The surface this binder covered on bacterial heat shock protein 15 was a patch of helices and loops rich in lysine and arginine, with a tryptophan among them. The binder, an 83-residue minibinder, lay against it using its first and third helices.

Target sequence: MTLPESGLRIDKWLWAARFYKTRQLAIKALNSRQISINKANLKPASIVRLGDIVRIKRGDHEMSVQVLGISDKRGPAKLAQQLYNETQDSVEKREKLRLQIEMQPRIETDHKKPDRRKIRDSRSFKRNG

Starting binder: SEILDKFNELNDILDEAVSKVEKAKKNPSKRKELREEIIRLGERFMEIAKELISMLTPEERKLYLEDLIEIRIDIMELAEALQ

Backbone model:
Amino acid sequence: MTLPESGLRIDKWLWAARFYKTRQLAIKALNSRQISINKANLKPASIVRLGDIVRIKRGDHEMSVQVLGISDKRGPAKLAQQLYNETQDSVEKREKLRLQIEMQPRIETDHKKPDRRKIRDSRSFKRNG
Amino acid sequence: SEILDKFNELNDILDEAVSKVEKAKKNPSKRKELREEIIRLGERFMEIAKELISMLTPEERKLYLEDLIEIRIDIMELAEALQ
């Protein structure tokens, strides 16, 4: 097993780090421009190296992680978590967004309509918040 | 390690099952055939999973078991998607 100068194809790394369940899903995300380093979109065969900051778009949110390890093997979650660390800036942005959502006590009603005093649908309660 | 290699074989089976679902979307006339292939992938998964489990210590089993169950369920759901 020889990794060229501590680099690995980004599609394998994303899979090994458990950001995607299959390599095909990682490849789809790369082809849909969901993954970048330094604002450059990556192709599945693009190489990542130790220390790179990878931005991963997850739905409406973006997560930035620093590459701490290179492995072409996918292990259980505990081992995979050793391959990266989320940047502090990324953590702070997610926490700020989470607090904003929690301070909007909407438990729903925006789709059916704002008059919350009426009704609270339990299905909507777990939803699109 | 041999344990990680076997575990990666199981992950590759899931990837292959996903590929067959994508082929079925592009070729509806082969939907039934591809579903049967995914079912056979599930059988092969179980054979390899038994081998892997036999190689694990009790503590290693705690690390892998939940993932193994999840992958098996995912393969079954992919087959059901082509039903």

All structures and binding outcomes here were predicted by computation, and none was measured in an assay. Each mutant was made from, and compared with, the best binder so far, called the reference.

With p.Asn8Ala engineered into helix 1, the target was predicted to find the binder a looser partner. Binder Asn8 had rested against target Lys73 and hydrogen bonded to the backbone of target Arg74. Alanine's methyl group cannot make that bond, a plausible cause, although the mutant could not be placed reliably on the target.

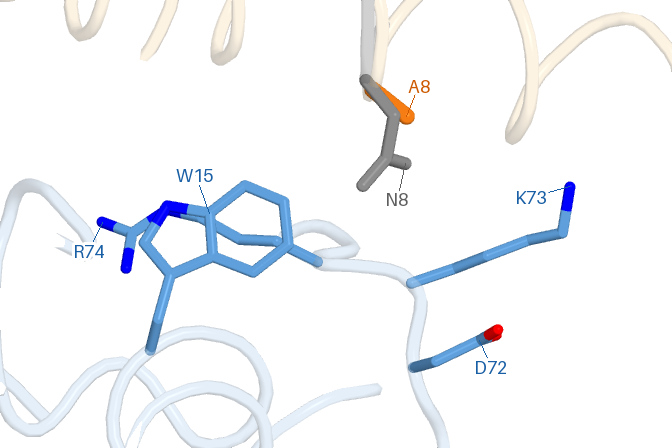
The p.Asn8Ala site near target Trp15, Lys73 and Arg74, with the old side chain gray, the new one orange and target residues blue. These views use one predicted model apiece and draw its polar contacts as dashes; a bond that most other predictions lack is treated as absent in the text.

In the next mutant, p.Glu22Lys rendered the modelled binder less sticky toward the target. Binder Glu22, further along helix 1, had formed a salt bridge with target Lys28. No trustworthy arrangement emerged for the mutant, but reversing the charge presumably turned an attraction into a repulsion.

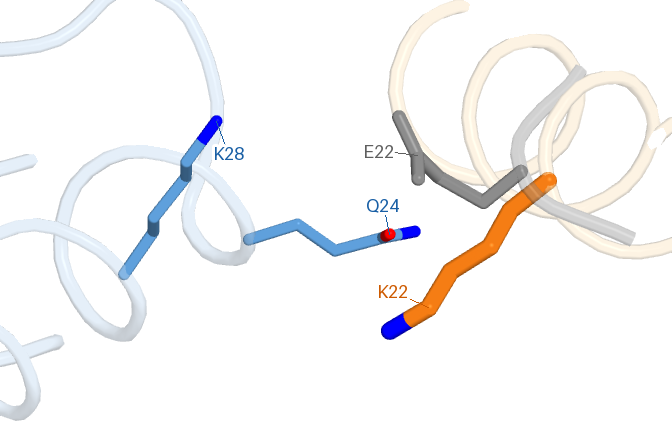
The p.Glu22Lys site with target Gln24 and Lys28.

The predicted outcome of p.Asp15His with p.Asp67Asn was a greatly destabilized complex. Binder Asp15 in helix 1 had touched target Thr22 and hydrogen bonded with target Gln24, while binder Asp67 in helix 3 had paired with target Arg18. Both substitutions removed negative charge facing a basic surface, so either could have been responsible. The new contacts remained uncertain.

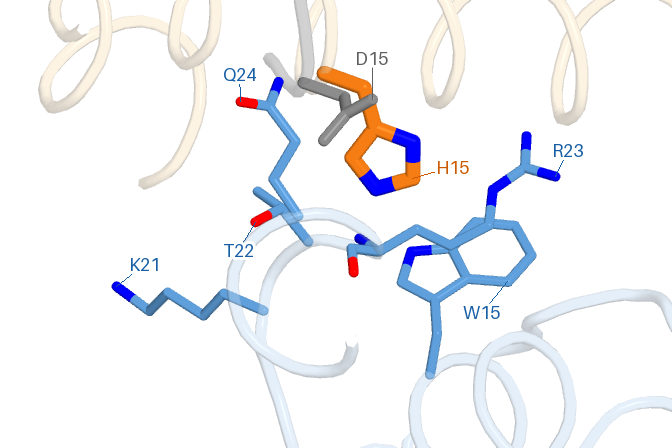
The p.Asp15His substitution laid onto the reference pose, near target Thr22, Arg23 and Gln24.

For the variant carrying p.Asp15Phe and p.Glu22Asp, the interface was computed to bind far worse, with no dependable docking position. Phenylalanine could not reproduce the side-chain hydrogen bonds from binder Asp15 to target Gln24, and the shorter acid at binder position 22 may have struggled to reach target Lys28. The starting design remained the reference.

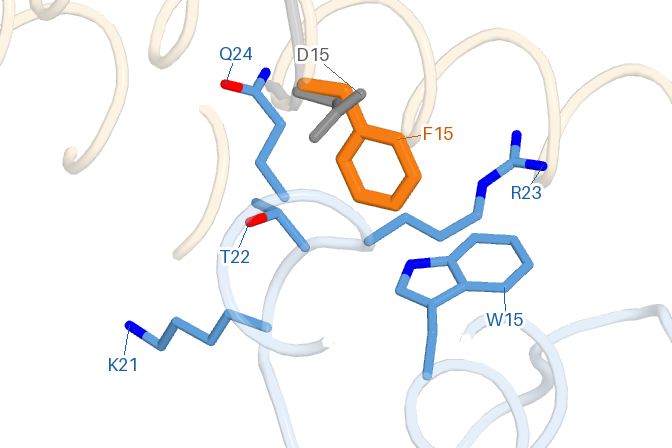
The p.Asp15Phe substitution overlaid on the reference pose, beside target Thr22, Arg23 and Gln24.

The p.Phe7Tyr plus p.Asp15Glu variant was a keeper, predicted to bind far better, and became the reference. In helix 1, binder Tyr7 kept the ring's contacts with target Arg74 and Gly75 and added a hydrogen bond to target Arg18. Binder Glu15 retained the interactions with target Thr22 and Gln24 and also reached target Arg23, lying against it and bonding to its backbone. These target residues sit where a loop enters a helix, a place where free backbone NH groups typically welcome a carboxylate. Binder Asn8 also gained contact with target Arg74, and binder Ser19 a hydrogen bond to target Gln24. Neither substitution could be credited alone.

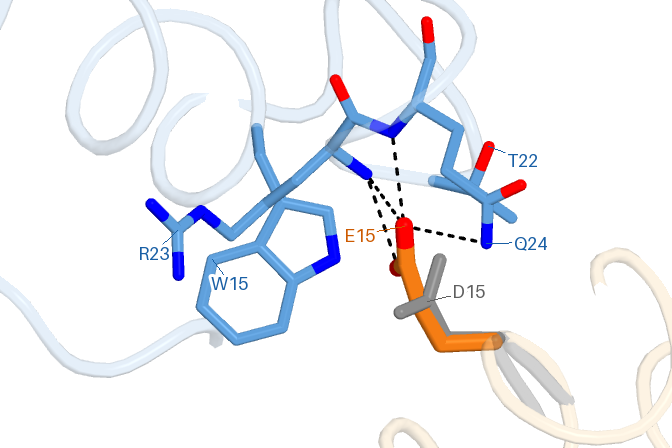
The p.Asp15Glu site with target Thr22, Arg23 and Gln24, the old binder laid onto the new pose.

Together, p.Lys23Glu and p.Leu78Asn made the design bind far worse in the prediction. Neither binder Lys23 in helix 1 nor binder Leu78 in helix 3 had steadily touched the target, so contacts did not explain this, and the mutant's placement was unresolved. Replacing leucine with a polar residue that forms helices poorly may have unsettled the binder's own fold.

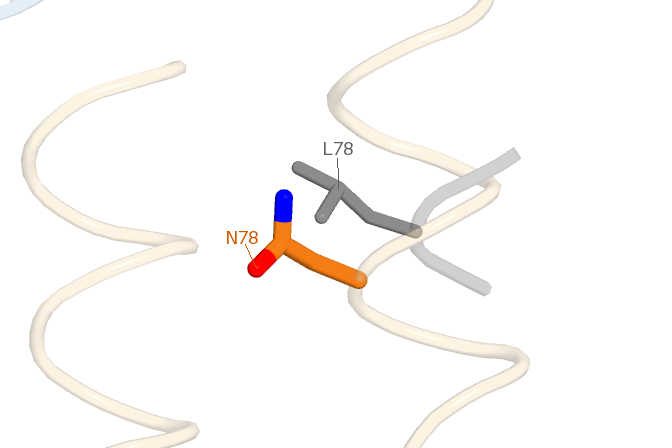
The p.Leu78Asn site, with no target residue close enough to be drawn.

Once p.Asn11Trp was engineered into helix 1, the target was expected to find the binder a far tighter partner. Binder Asn11 had offered a hydrogen bond to target Arg74. Tryptophan gave that up and instead nestled against target Trp15, Lys21 and Arg74. Its broad ring probably suited both the aromatic neighbor and the long hydrocarbon stems of the basic side chains. The binder shifted, bringing its Leu14 and Glu70 against target Lys21 and taking its Leu63 off target Lys78. This mutant became the reference.

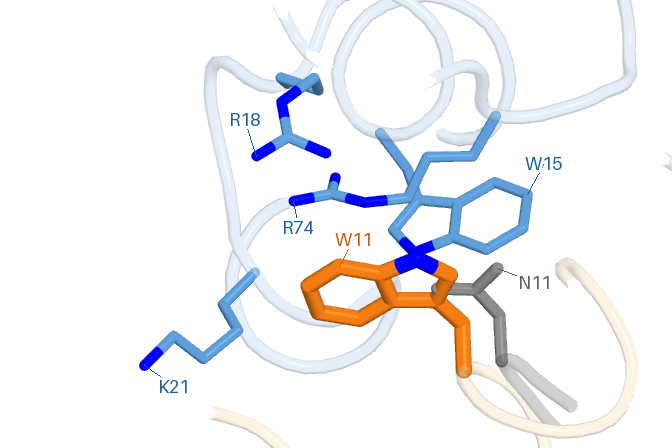
The p.Asn11Trp site among target Trp15, Arg18, Lys21 and Arg74.

In the model, p.Glu15Gln rendered the binder much less sticky toward the target. Binder Gln15 still touched target Arg23 and Gln24 and bonded to the former's backbone. But the binder moved, and the side chain lost its contact with target Thr22 and its hydrogen bonds to target Gln24, leaving only the bond from the binder's backbone to that residue. Glutamine is about the size of glutamate, which suggested that the charged carboxylate mattered as well as reach.

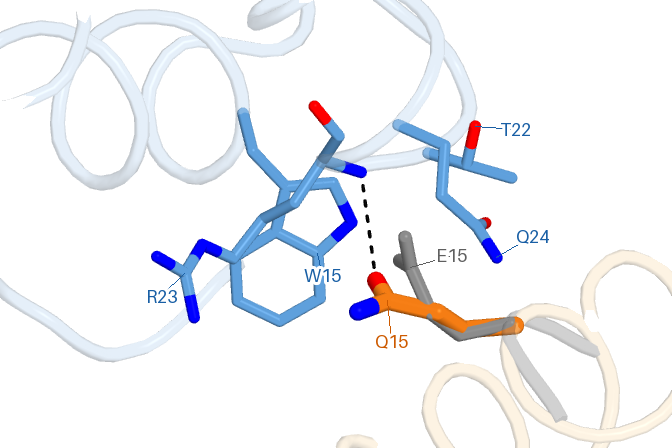
The p.Glu15Gln site facing target Thr22, Arg23 and Gln24.

The computed outcome of p.Asn8Arg with p.Asp12Leu was a far less stable complex, whose geometry could not be settled. Binder Asn8 had fitted against target Lys73 and Arg74, whereas binder Asp12, a helical turn away, had only grazed target Trp15. A bulky cation beside that basic loop was a likely liability, though losing the acid could also have contributed.

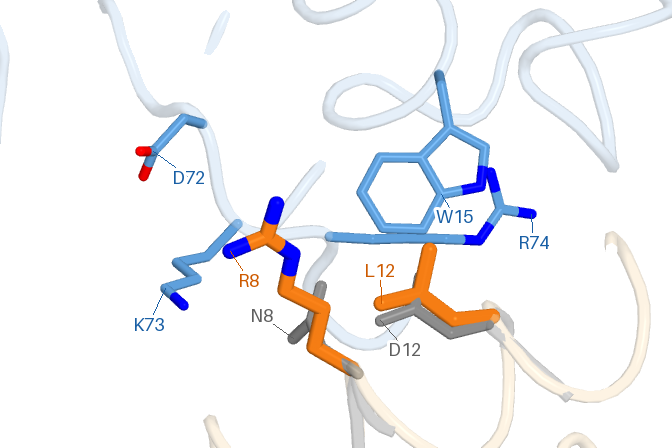
The p.Asn8Arg and p.Asp12Leu substitutions laid onto the reference pose, near target Trp15, Lys73 and Arg74.

For the p.Trp11Asn and p.Ser19Gln variant, the interface was predicted to bind far worse. Binder Asn11 recovered its hydrogen bond to target Arg74 but surrendered the ring's packing. As the binder moved, its Glu70 stopped packing against target Lys21 and its Leu63 returned to target Lys78. Binder Gln19 in helix 1 leaned on target Gln24, which serine had merely brushed. Given the earlier single substitution at binder position 11, losing tryptophan was the likelier cause.

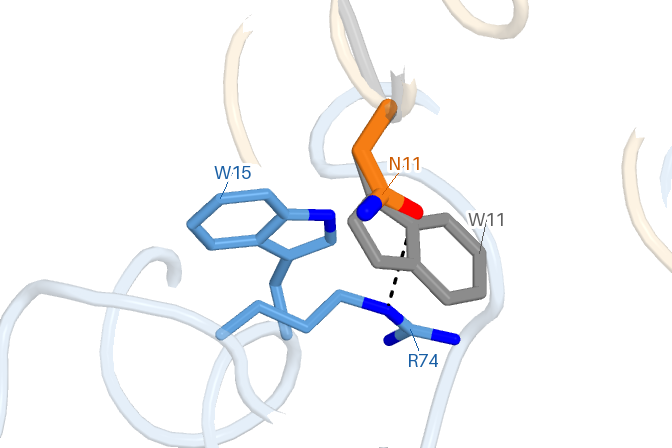
The p.Trp11Asn site with target Trp15 and Arg74, the old binder superposed on the new pose.

The p.Trp11Gln plus p.Glu15Asn variant was one to drop, with far weaker predicted binding. In an altered pose, binder Gln11 touched target Trp15 and hydrogen bonded to target Arg74 but missed target Lys21. Binder Asn15 held on to target Arg23 alone, losing target Thr22 and Gln24. Each smaller, neutral side chain apparently did only part of its predecessor's job.

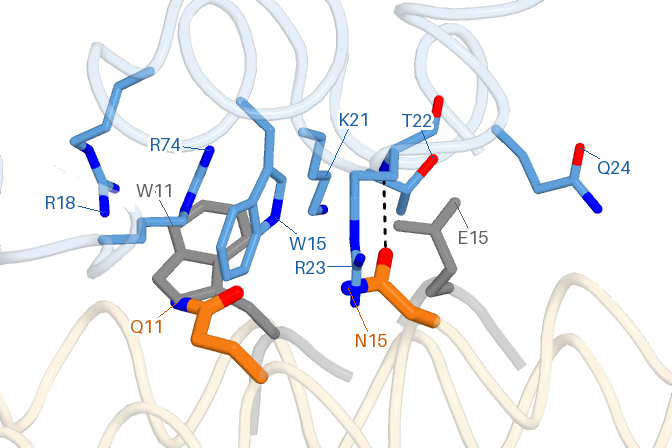
The p.Trp11Gln and p.Glu15Asn sites with target Trp15, Lys21, Thr22, Arg23, Gln24 and Arg74.

According to the prediction, p.Tyr7His made the design bind about the same, so tyrosine stayed. Binder His7 kept contact with target Gly75 and Pro76, lost the hydrogen bond to target Arg18, and traded packing against target Arg74 for a bond to its backbone. The binder resettled with its Leu63 against target Lys78. The bond to target Arg18 therefore seemed replaceable.

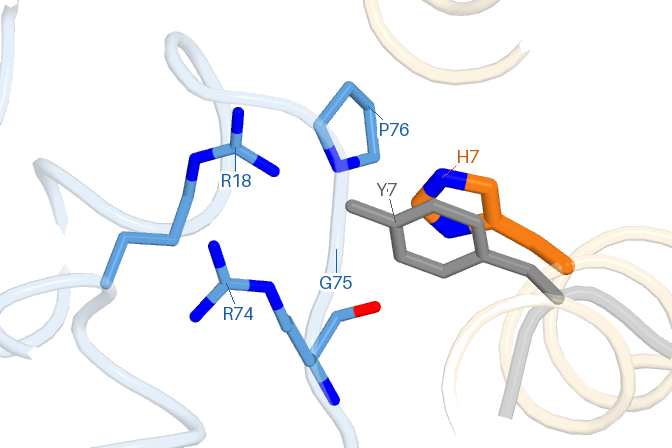
The p.Tyr7His site beside target Arg18, Arg74, Gly75 and Pro76.

With p.Leu14Ile built into helix 1, the target was predicted to find the binder a looser partner. Binder Leu14 had sat against target Lys21 and Thr22, which isoleucine scarcely reached, perhaps because it branches closer to the backbone. In the shifted pose, binder Val18 met target Thr22 and binder Leu63 met target Lys78, but binder Glu15 and Glu70 lost their packing against target Gln24 and Lys21, respectively.

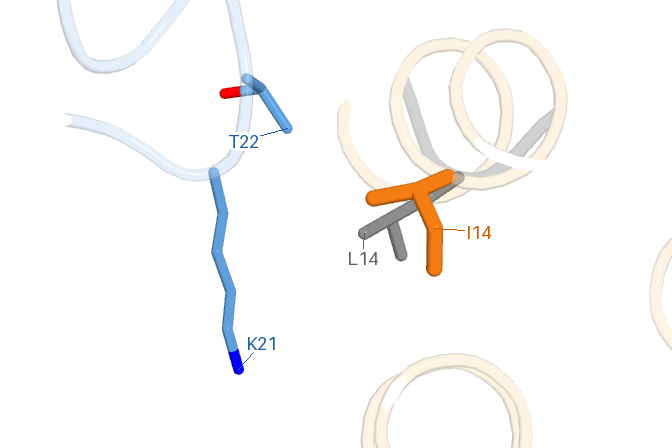
The p.Leu14Ile site with target Lys21 and Thr22.

In combination, p.Asp5Glu and p.Glu77Thr rendered the modelled binder no more or less sticky, and neither was carried forward. Although the pose changed, either acid at position 5 of binder helix 1 formed a salt bridge with target Lys73. Binder Glu77 in helix 3 had only skimmed target Ser122, so threonine's lack of a lasting contact probably cost little.

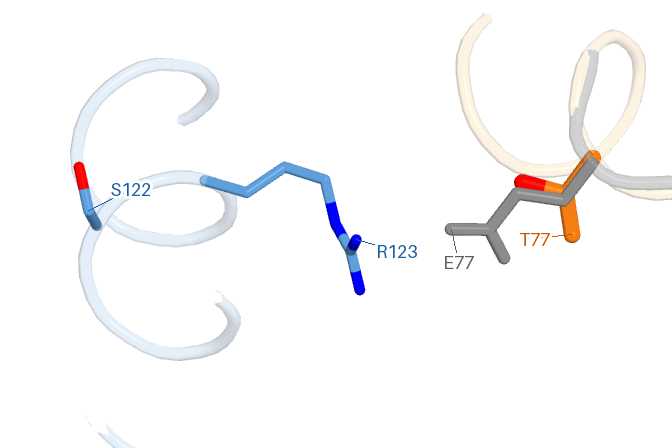
The p.Glu77Thr site near target Ser122 and Arg123.

The expected outcome of p.Glu15Lys with p.Glu70Phe was a severely destabilized complex, for which no reliable structure emerged. Lysine put a positive charge where binder Glu15 had bonded to the backbone of target Arg23 and Gln24. Phenylalanine in helix 3 removed the acid that had paired with target Lys21. Either change could have accounted for the loss.

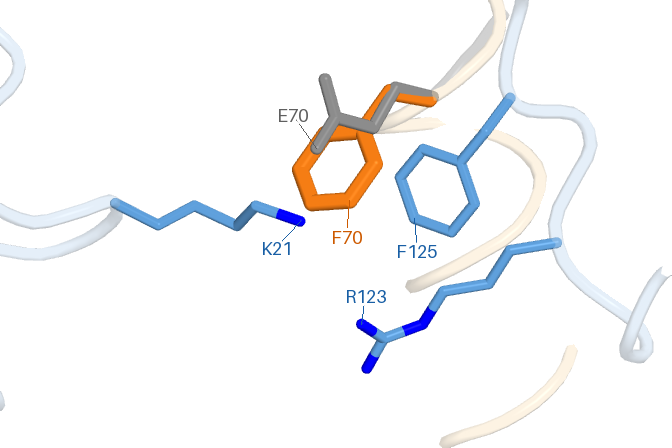
The p.Glu70Phe substitution laid onto the reference pose, with target Lys21, Arg123 and Phe125.

For the p.Asn8Gln and p.Tyr64Phe variant, the interface was computed to bind far worse. Binder Gln8 kept its contact with target Lys73 and the bond to the backbone of target Arg74, but its packing moved from that arginine to target Trp15. The binder shifted, and its Leu4 left target Lys73. Binder Phe64 in helix 3 lay on target Pro76 as tyrosine had. The longer amide may have displaced helix 1, although a role for the missing hydroxyl was not excluded.

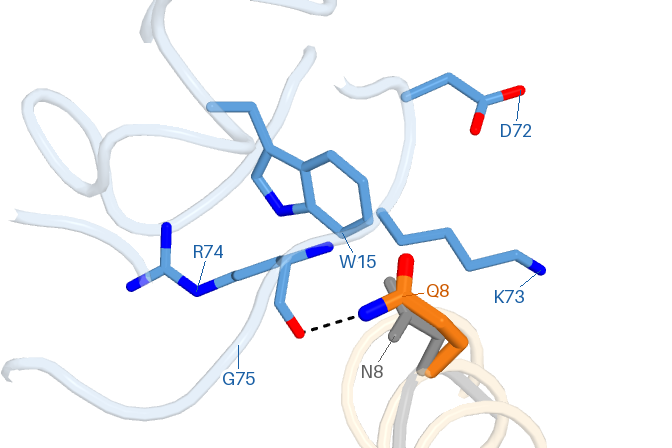
The p.Asn8Gln site with target Trp15, Lys73 and Arg74.

The best design overall carried p.Phe7Tyr, p.Asn11Trp and p.Asp15Glu. It was predicted to bind far better than the starting binder, and its interface was modelled with confidence.

Final binder: SEILDKYNELWDILEEAVSKVEKAKKNPSKRKELREEIIRLGERFMEIAKELISMLTPEERKLYLEDLIEIRIDIMELAEALQ

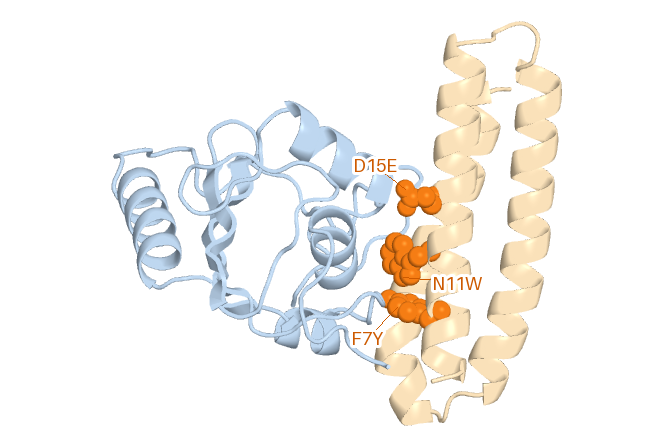
The whole final complex, with the target pale blue, the binder pale orange and side chains that differ from the start as orange spheres.

Against this target, the predictions favored a binder whose first helix combined a large aromatic with a well-placed acid. The clearest cases were binder Trp11, against target Trp15, Lys21 and Arg74, and binder Glu15, bonded to the backbone of target Arg23 and Gln24. They also favored leucine over isoleucine at binder position 14, and a short amide at binder position 8 to meet the backbone of target Arg74. Binder position 7 accepted either tyrosine or histidine over target Gly75 and Pro76.

Around that center, the favored design matched the target's bases with acids: binder Asp5 with target Lys73, binder Asp67 with target Arg18, and binder Glu70 and Asp74 with target Lys21. Binder Leu63 and Tyr64 covered target Pro76. None of these was changed alone, so their individual worth remained uncertain. The predictions argued against smaller polar residues at binder position 11, losing the carboxylate at 15 and reversing the charge at 22. More tentatively, since the evidence came from paired substitutions, they also discouraged longer side chains at binder position 8 and a polar replacement for binder Leu78.